The surface covered by the binder was a stretch of β-sheet, with its two exposed edges and neighbouring loops, on a 4'-phosphopantetheinyl transferase domain-containing protein from Leptolyngbyaceae. The target sequence may represent a single domain of that protein. The binder, an 85-residue minibinder, ran a short strand along each edge and laid its third helix across the face between them.

Target sequence: MLSILRNSADLWNYFLTIVLIIKSVIHSIAELDRRLSLLSDIEFFSSYERHYCLSKSKPLPSFSGIWCAKEAFSQAIANLDQSPRCPFLDIEVCHDSNGRPYIGLKNYLTQWCHDKRMAINLSISHSREFAAASVLLYSVQNDGTV

Starting binder: MSLEFDSLEDLERTTLELVAGAKPSTIQYGIDRFNEHHHHDDDDNTEVPIDVDTDDDDDKLAAIALYHYLWVRSQEPKILRRLSQ

Here is the predicted structure of the unmutated complex.
């Protein structure tokens, strides 16, 4: 019987082989802008991301939230064995028609996540002073014997 | 200031420390903001402004950390459901 797996977390890990990585990041918007000059950046944000942020009455919270998301995802990937290179321009933060954020991966990261069956859950929030993002990175690995 | 959390345990510990020093109204605000987006609609994950009415930066930080802690905790059943499909 499963007597050695006495709680749901142990049963979860026993029955599924998954990679679950949790990263959360919180930044002061003012301090982040001093380091990166967010409004004038052309290095870390795609044209799509810039257009989204600059459409806001206060663009800095949106830029900072997207930065937090890129940073959290990049850190989550870095925890994996044989992790791919993860340039910030290849981590595009998109918003659906209801305003929900999600990560659209580009180039090698797209193929890597498809091949590894990686899924990403993302949350972004901000205030006047802080921006935050949380990323959950997980997959179901198929060993091919079933 | 920047805070980085590498695990649910890290996020929980720091969130509890911030909340212990925060006003009860700040704590209730963070809980209410989370519940407004998650009590009946599993997929309402819009970007959420967390603008608590305070001059205390530690309270502002506590509210946003609490929101993200609750969000991370809420994802386990959603992930389990997705993986079972």
């Amino acid at each position: 019987m499963l007597s050695i797996l006495r709680n749901s977390a142990d049963l979860w890990n026993y029955f599924l082989t998954i990679v679950l990585i949790i990263k959360s990041v919180i930044h002061s918007i003012a301090e982040l802008d001093r380091r990166l000059s967010l409004l004038s950046d052309i290095e870390f944000f795609s044209s799509y991301e810039r257009h989204y942020c600059l459409s806001k009455s206060k663009p800095l919270p949106s830029f900072s939230g997207i930065w937090c998301a890129k940073e959290a995802f990049s850190q989550a990937i870095a925890n994996l064995d044989q992790s791919p290179r993860c340039p910030f321009l290849d981590i595009e933060v998109c918003h659906d028609s209801n305003g929900r954020p999600y990560i659209g991966l580009k180039n090698y990261l797209t193929q890597w996540c498809h091949d590894k069956r990686m899924a990403i859950n993302l949350s972004i929030s901000h205030s006047r002073e802080f921006a935050a993002a949380s990323v959950l990175l997980y997959s179901v690995q198929n060993d091919g014997t079933v | 200031m920047s805070l980085e959390f590498d695990s649910l345990e890290d996020l929980e510990r720091t969130t509890l420390e911030l909340v212990a020093g925060a006003k009860p109204s700040t704590i209730q605000y963070g809980i209410d903001r989370f519940n407004e987006h998650h009590h009946h609609d599993d997929d309402d994950n819009t970007e959420v402004p967390i603008d608590v009415d305070t001059d205390d930066d530690d309270d502002k930080l506590a509210a946003i950390a609490l929101y993200h802690y609750l969000w991370v905790r809420s994802q386990e059943p959603k992930i389990l459901r997705r993986l079972s499909q």

All structures here were computed, and every change in binding was a prediction, never a measurement. Each trial introduced mutations into the best binder so far, called the parent sequence, and was judged against it.

## Trial 1: Charges around the rim

What S2R+N45D+K60V+L61K produced was weaker predicted binding. Binder Arg2 traded contact with target His27 for a salt bridge to Glu71, but Val60 could not keep the salt bridge that Lys60 had made with target Glu129. Binder Lys61 retained target Phe130 while losing Ile26, a hydrophobic partner better suited to leucine, and Asp45 gave up a hydrogen bond to the backbone of target Leu122. These losses may together have outweighed the new ion pair.

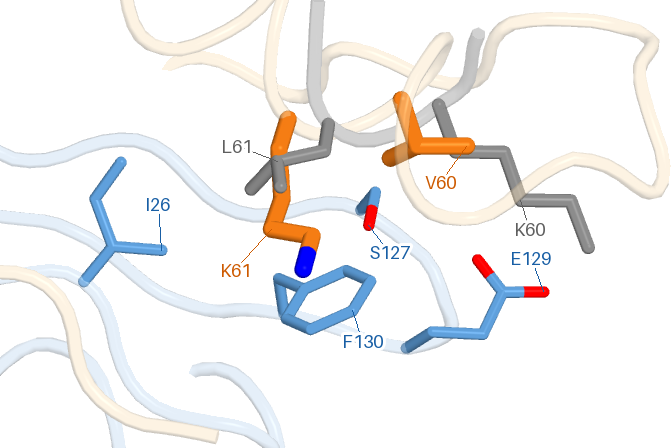
K60V and L61K near target Ile26, Glu129 and Phe130, with old side chains in gray, new ones in orange and target residues in blue. Only one of the repeated predictions is pictured each time, with dashes for its possible hydrogen bonds; only those that persist from model to model count as bonds in the text.

## Trial 2: Conservative exchanges

The bottom line on L3V+D43E+V48I+I64M was poorer predicted binding. Binder Val3 preserved the backbone pairing with target Ile26, and Ile48 even extended its pairing to target Ile124. However, binder residue 43 lost its hydrogen bond with target Arg100, and Met64 lost touch with target Ser125 while keeping the other neighbours of Ile64. A flexible methionine may have fitted less snugly than isoleucine, although no single mutation could be blamed.

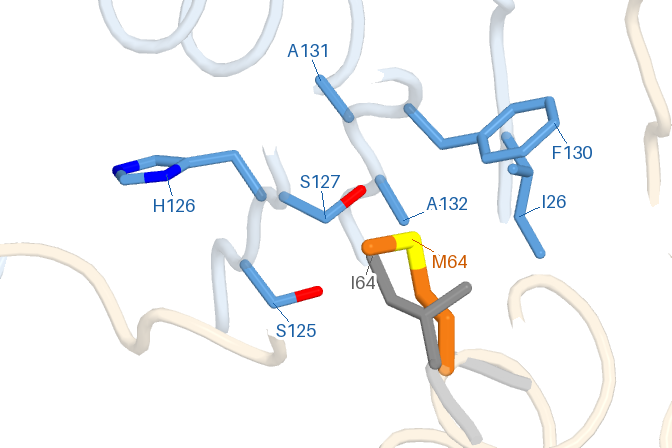
I64M among target Ile26, Ser125, His126, Phe130, Ala131 and Ala132.

## Trial 3: The ring on the first strand

After F5W, modelled binding was worse than that of the parent sequence. Like phenylalanine, binder Trp5 paired with the backbone of target Ser24 and lay against Ser24 and Ile26. Elsewhere, binder Leu83 gained target Ile18. The contacts did not explain the decline, though the larger ring evidently found no new partner.

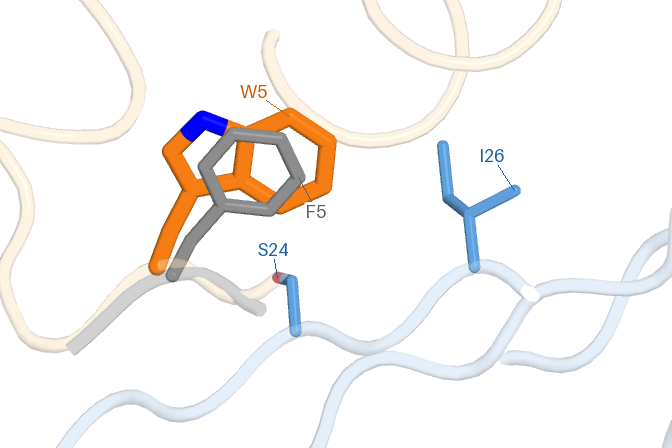
F5W beside target Ser24 and Ile26.

## Trial 4: Four leucines

L8W+L61Q+L80Y+L83M produced weaker binding in the prediction. Binder Trp8 made fuller contact with target Ile22, but Gln61 lost target Ile26, as lysine had. At the end of the third helix, Tyr80 no longer met target Trp12, and Met83 exchanged target Leu16 and Val140 for Ile18 and Tyr138. Lost hydrophobic contact at both ends of the helix was a plausible cause.

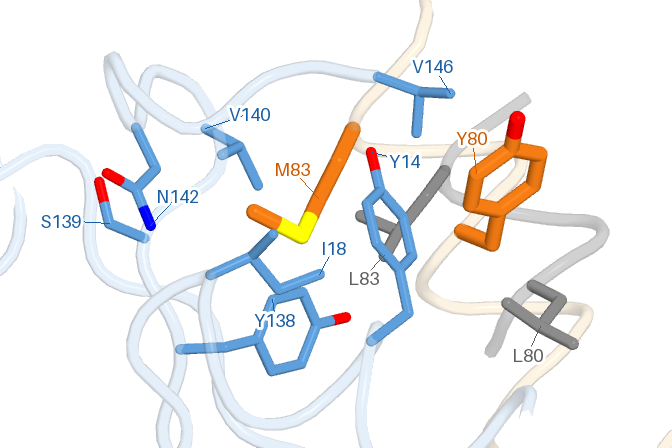
L83M and L80Y near target Tyr14, Ile18, Tyr138, Ser139 and Val140.

## Trial 5: A glutamate on the third helix

For E76T, the verdict was improved predicted binding. Binder Glu76 had made no lasting contact with the target, whereas Thr76 brushed target Leu20, Ile22 and Leu136. Binder His68 also settled against target Ser125, and Leu83 against Ile18 and Ser139. The threonine's own contacts were light, so the benefit probably came from removing a charge beside a hydrophobic patch and letting the helix seat better. This variant became the parent sequence.

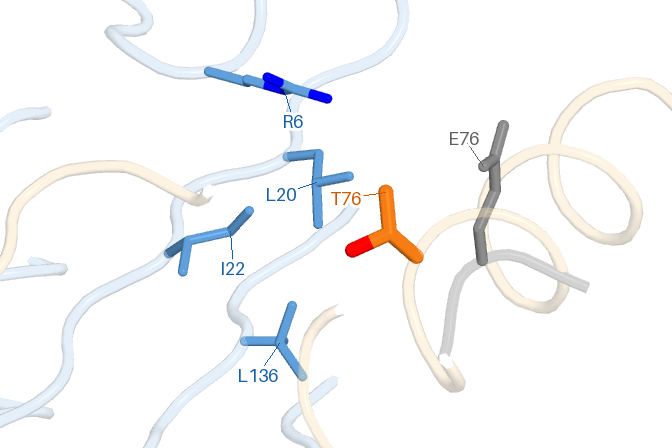
E76T facing target Leu20, Ile22 and Leu136.

## Trial 6: Arginine against the sheet

With I64R, binding was expected to be worse than that of the parent sequence. Binder Ile64 had nestled among target Ile26, Ser125, His126, Phe130, Ala131 and Ala132. Arginine formed hydrogen bonds to Ser125 and Ser127, but of its other neighbours kept only Phe130 and Ala132. The new bonds apparently did not repay the lost packing and the cost of drawing a charge out of water.

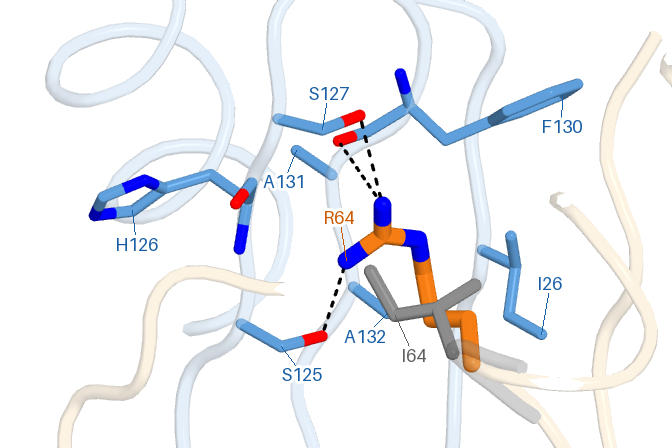
I64R with target Ile26, Ser125, Ser127, Phe130 and Ala132.

## Trial 7: A side chain on the first strand

What L3M produced was essentially unaltered predicted binding. Both leucine and methionine at this binder position engaged target Ile26 through backbone hydrogen bonding. That interaction uses no side-chain atoms, which probably explained the tolerance. The parent sequence kept Leu3.

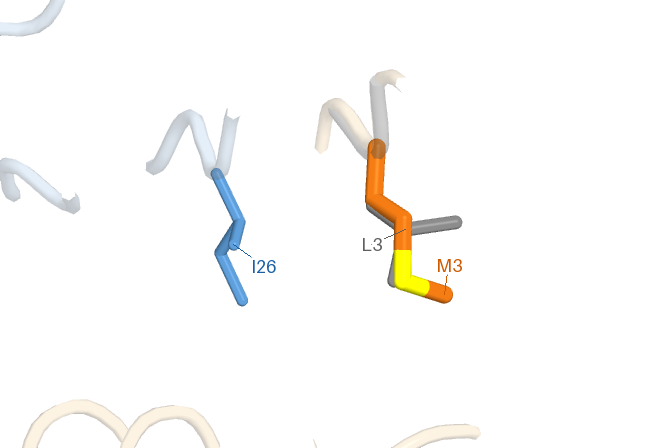
L3M alongside target Ile26.

## Trial 8: The first strand and a distant arginine

S2P+L3F+F5L+R82K came down to poorer modelled binding. The binder's first strand came away from the target: residue 2 left His27, and residues 1, 3 and 5 lost their backbone pairing with target Ser28, Ile26 and Ser24. Proline lacks an amide hydrogen and suits a regular strand poorly, making it a suspect, though it was not tested alone. Binder Lys82 also failed to keep the hydrogen bond that arginine had made to target Tyr138.

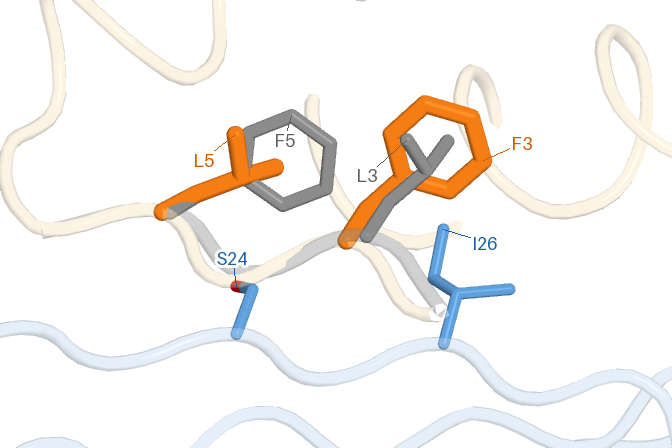
F5L and L3F with target Ser24 and Ile26.

## Trial 9: The second strand and its surroundings

Binding after G30A+H38N+T46V+W71Y was predicted to be better than that of the parent sequence. Binder residues 30 and 38 stayed clear of the target. Thr46 had rested against target Gly99, whereas Val46 paired with the backbones of target Leu122 and Ile124 and lay against Ser123. On the binder's helix, Tyr71 kept most of the tryptophan's contacts and added a hydrogen bond to the backbone of target Leu122.

Valine favors strands, and tyrosine places a hydrogen-bonding hydroxyl at the tip of its ring, so both may have helped secure this edge of the sheet. Their contributions could not be separated, and all four mutations joined E76T in the new parent sequence.

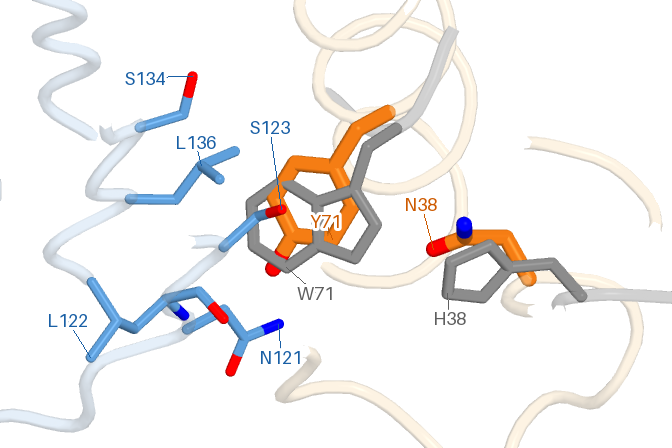
W71Y and H38N, with target Asn121, Leu122, Ser123, Ser134 and Leu136.

## Trial 10: Two aspartates and two rings

The product of F5I+N45D+P49D+Y71H was weaker computed binding. Binder Asp49 gained a hydrogen bond to target His126, but Ile5 no longer reached target Ile26, and Asp45 lost target Pro101. Binder His71 bonded to target Asn121 in place of the Leu122 backbone and relinquished Ser134 and Leu136. The smaller side chains at binder positions 5 and 71 seemed to leave the sheet less well covered.

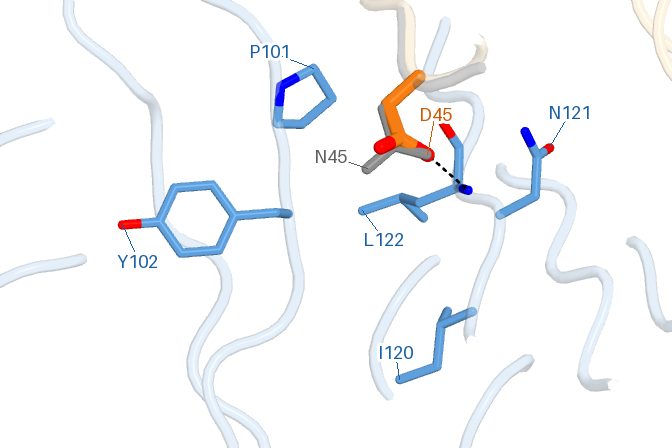
N45D near target Pro101, Asn121 and Leu122.

## Trial 11: Side chains of different sizes

The bottom line on L3R+L11F+L61M+I64V was poorer predicted binding. Binder Arg3 kept its backbone pairing, Phe11 drew closer to target Ser24, and Met61 retained target Ile26 and Phe130. Val64, one carbon shorter than isoleucine, only grazed target Ser125, Phe130 and Ala132. Binder Phe5 also lost its pairing with target Ser24, and Asp6 its salt bridge to Lys23. An underfilled site at position 64 and a loosened first strand were both possible causes.

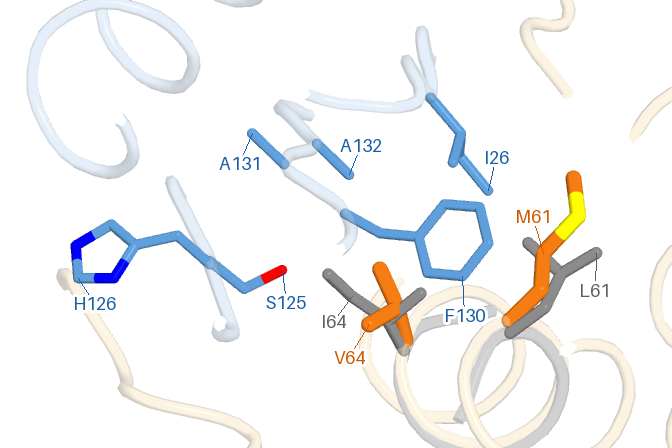
I64V and L61M with target Ile26, Ser125, Phe130 and Ala132.

## Trial 12: The end of the third helix

After L83F, predicted binding fell below that of the parent sequence. Binder Phe83 kept target Tyr138, Ser139 and Val140 and added Ile18, so the local contacts offered no explanation. Farther off, the salt bridge to target Arg100 passed from binder Asp43 to Asp44, and Asn45 lost its hydrogen bond to the backbone of target Pro101. The bulkier ring may have shifted the binder slightly.

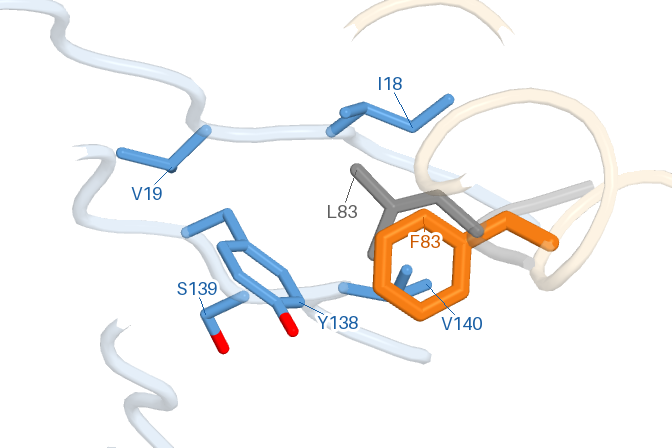
L83F among target Ile18, Tyr138, Ser139 and Val140.

## Trial 13: A ring on the second strand

What V48Y produced was weaker modelled binding. In the parent sequence, binder Val48 paired with the backbone of target Ile124. Tyrosine lost that pairing and only skimmed target Ile124, Ser125 and His126, while binder Asp43 lost its salt bridge to target Arg100. Isoleucine had earlier preserved strand pairing here, which suggested that the large ring kept the backbones apart.

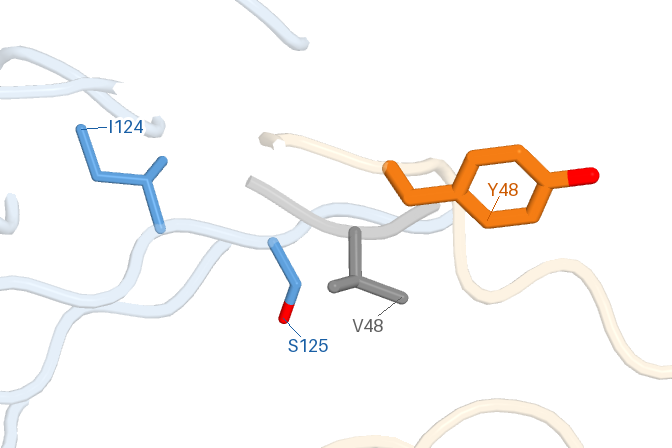
V48Y beside target Ile124 and Ser125.

## Trial 14: Aromatics at the margins

For S2Y+L3Y+L8I+D51F, the verdict was poorer predicted binding. Each new ring found a surface on the target: Tyr2 met Val25, His27 and Glu71, Tyr3 met Ile26, and Phe51 met His126, Ser127 and Arg128. Binder Ile8 remained as marginal as leucine had been. Meanwhile, hydrogen bonds disappeared between binder residue 2 and target His27, binder Glu4 and target Gln75, and binder Asn45 and target Pro101. Extra contact at the rim apparently did not compensate.

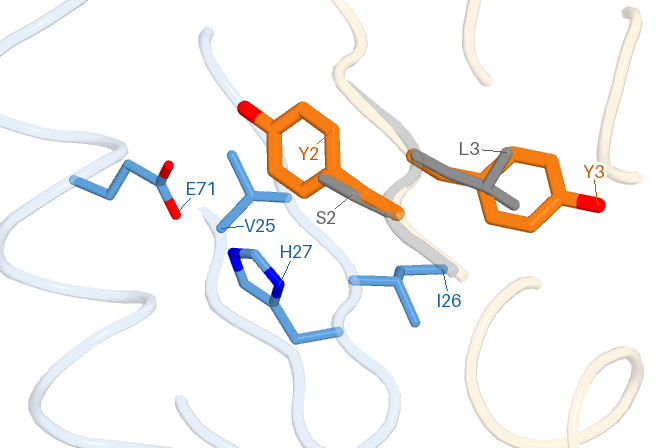
S2Y and L3Y with target Val25, Ile26, His27 and Glu71.

## Trial 15: Loops and basic residues

Binding after N45R+I50Q+K60N+R82M was computed to be worse than that of the parent sequence. Binder Arg45 abandoned the asparagine's hydrogen bonds and sat near the like charge of target Arg100. The second strand slipped: Gln50 reached target His95, Pro101 and Ile124, while Val46 lost its pairing with target Leu122. Binder Asn60 forfeited the salt bridge to target Glu129, and Met82 the hydrogen bond to Tyr138. Any of these disruptions could have contributed.

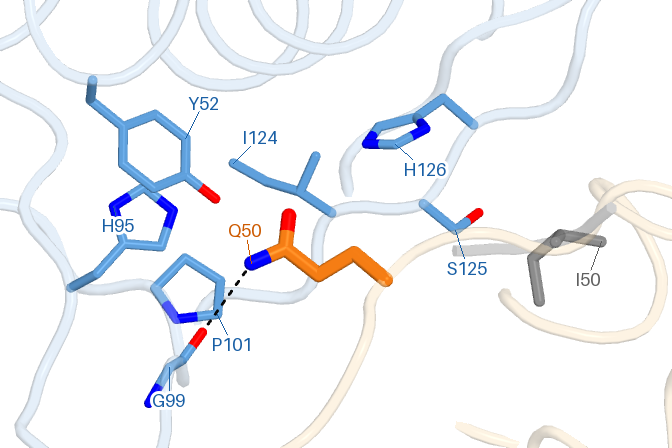
I50Q with target His95, Pro101, Ile124 and His126, the old binder laid onto the new pose.

## Trial 16: The middle of the third helix

V72F produced far weaker predicted binding. Binder Val72 had fitted against target Ile22 and Leu136, and phenylalanine reached Ser24 and Ser134 as well. Yet two turns away, binder Ile64 lost target Ser125, Ala131 and Ala132. The ring probably acted as a wedge, lifting the helix from a surface that had room only for a small side chain.

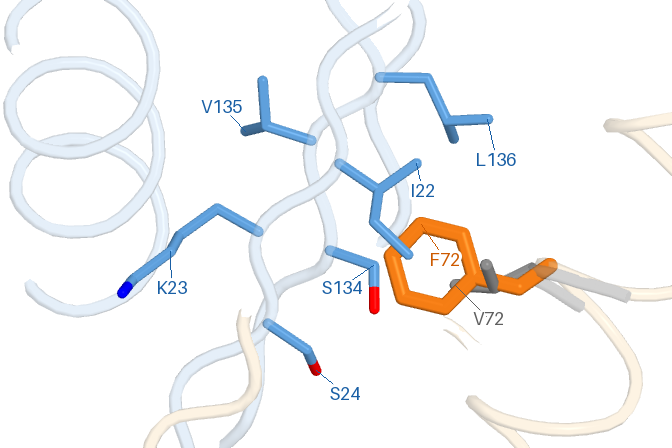
V72F against target Ile22, Ser24, Ser134 and Leu136.

## The resulting binder

The best design was the one from trial 9, carrying G30A+H38N+T46V+W71Y+E76T. It was predicted to bind far better than the starting binder, and its interface was modelled with confidence.

Final binder: MSLEFDSLEDLERTTLELVAGAKPSTIQYAIDRFNEHNHHDDDDNVEVPIDVDTDDDDDKLAAIALYHYLYVRSQTPKILRRLSQ

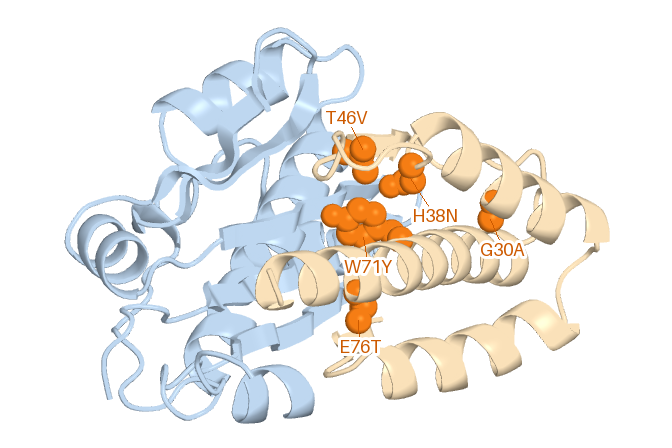
The whole final complex, with the target in pale blue, the binder in pale orange and the side chains that differ from the start as orange spheres.

The predictions favored a binder that paired with both edges of the target's sheet. Binder residues 1, 3 and 5 followed target Ser28, Ile26 and Ser24, with phenylalanine preferred at 5 and either leucine or methionine accepted at 3. On the other edge, binder Val46, Val48 and Ile50 followed target Leu122, Ile124 and His126, where compact, branched side chains appeared suitable.

Between the edges, the favored helix carried closely fitting hydrophobic residues: Leu61 and Ile64 over target Ile26 and Phe130, Val72 over Ile22 and Leu136, and Leu83 by Tyr138 and Val140. Uncharged threonine was preferred to glutamate at binder position 76. The best design also placed polar groups at specific partners, with binder His68 at target Ser125 and Ser134, Tyr71 and Asn45 at the Leu122 backbone, Lys60 at Glu129, and Arg82 at Tyr138, though none of these was tested alone.

The clearest features to avoid, according to the predictions, were a charge at binder position 64 or 76 and larger rings at 5, 48, 83 and above all 72. Added contacts were no assurance of better modelled binding, particularly when they came at the expense of strand pairing or the seating of the helix.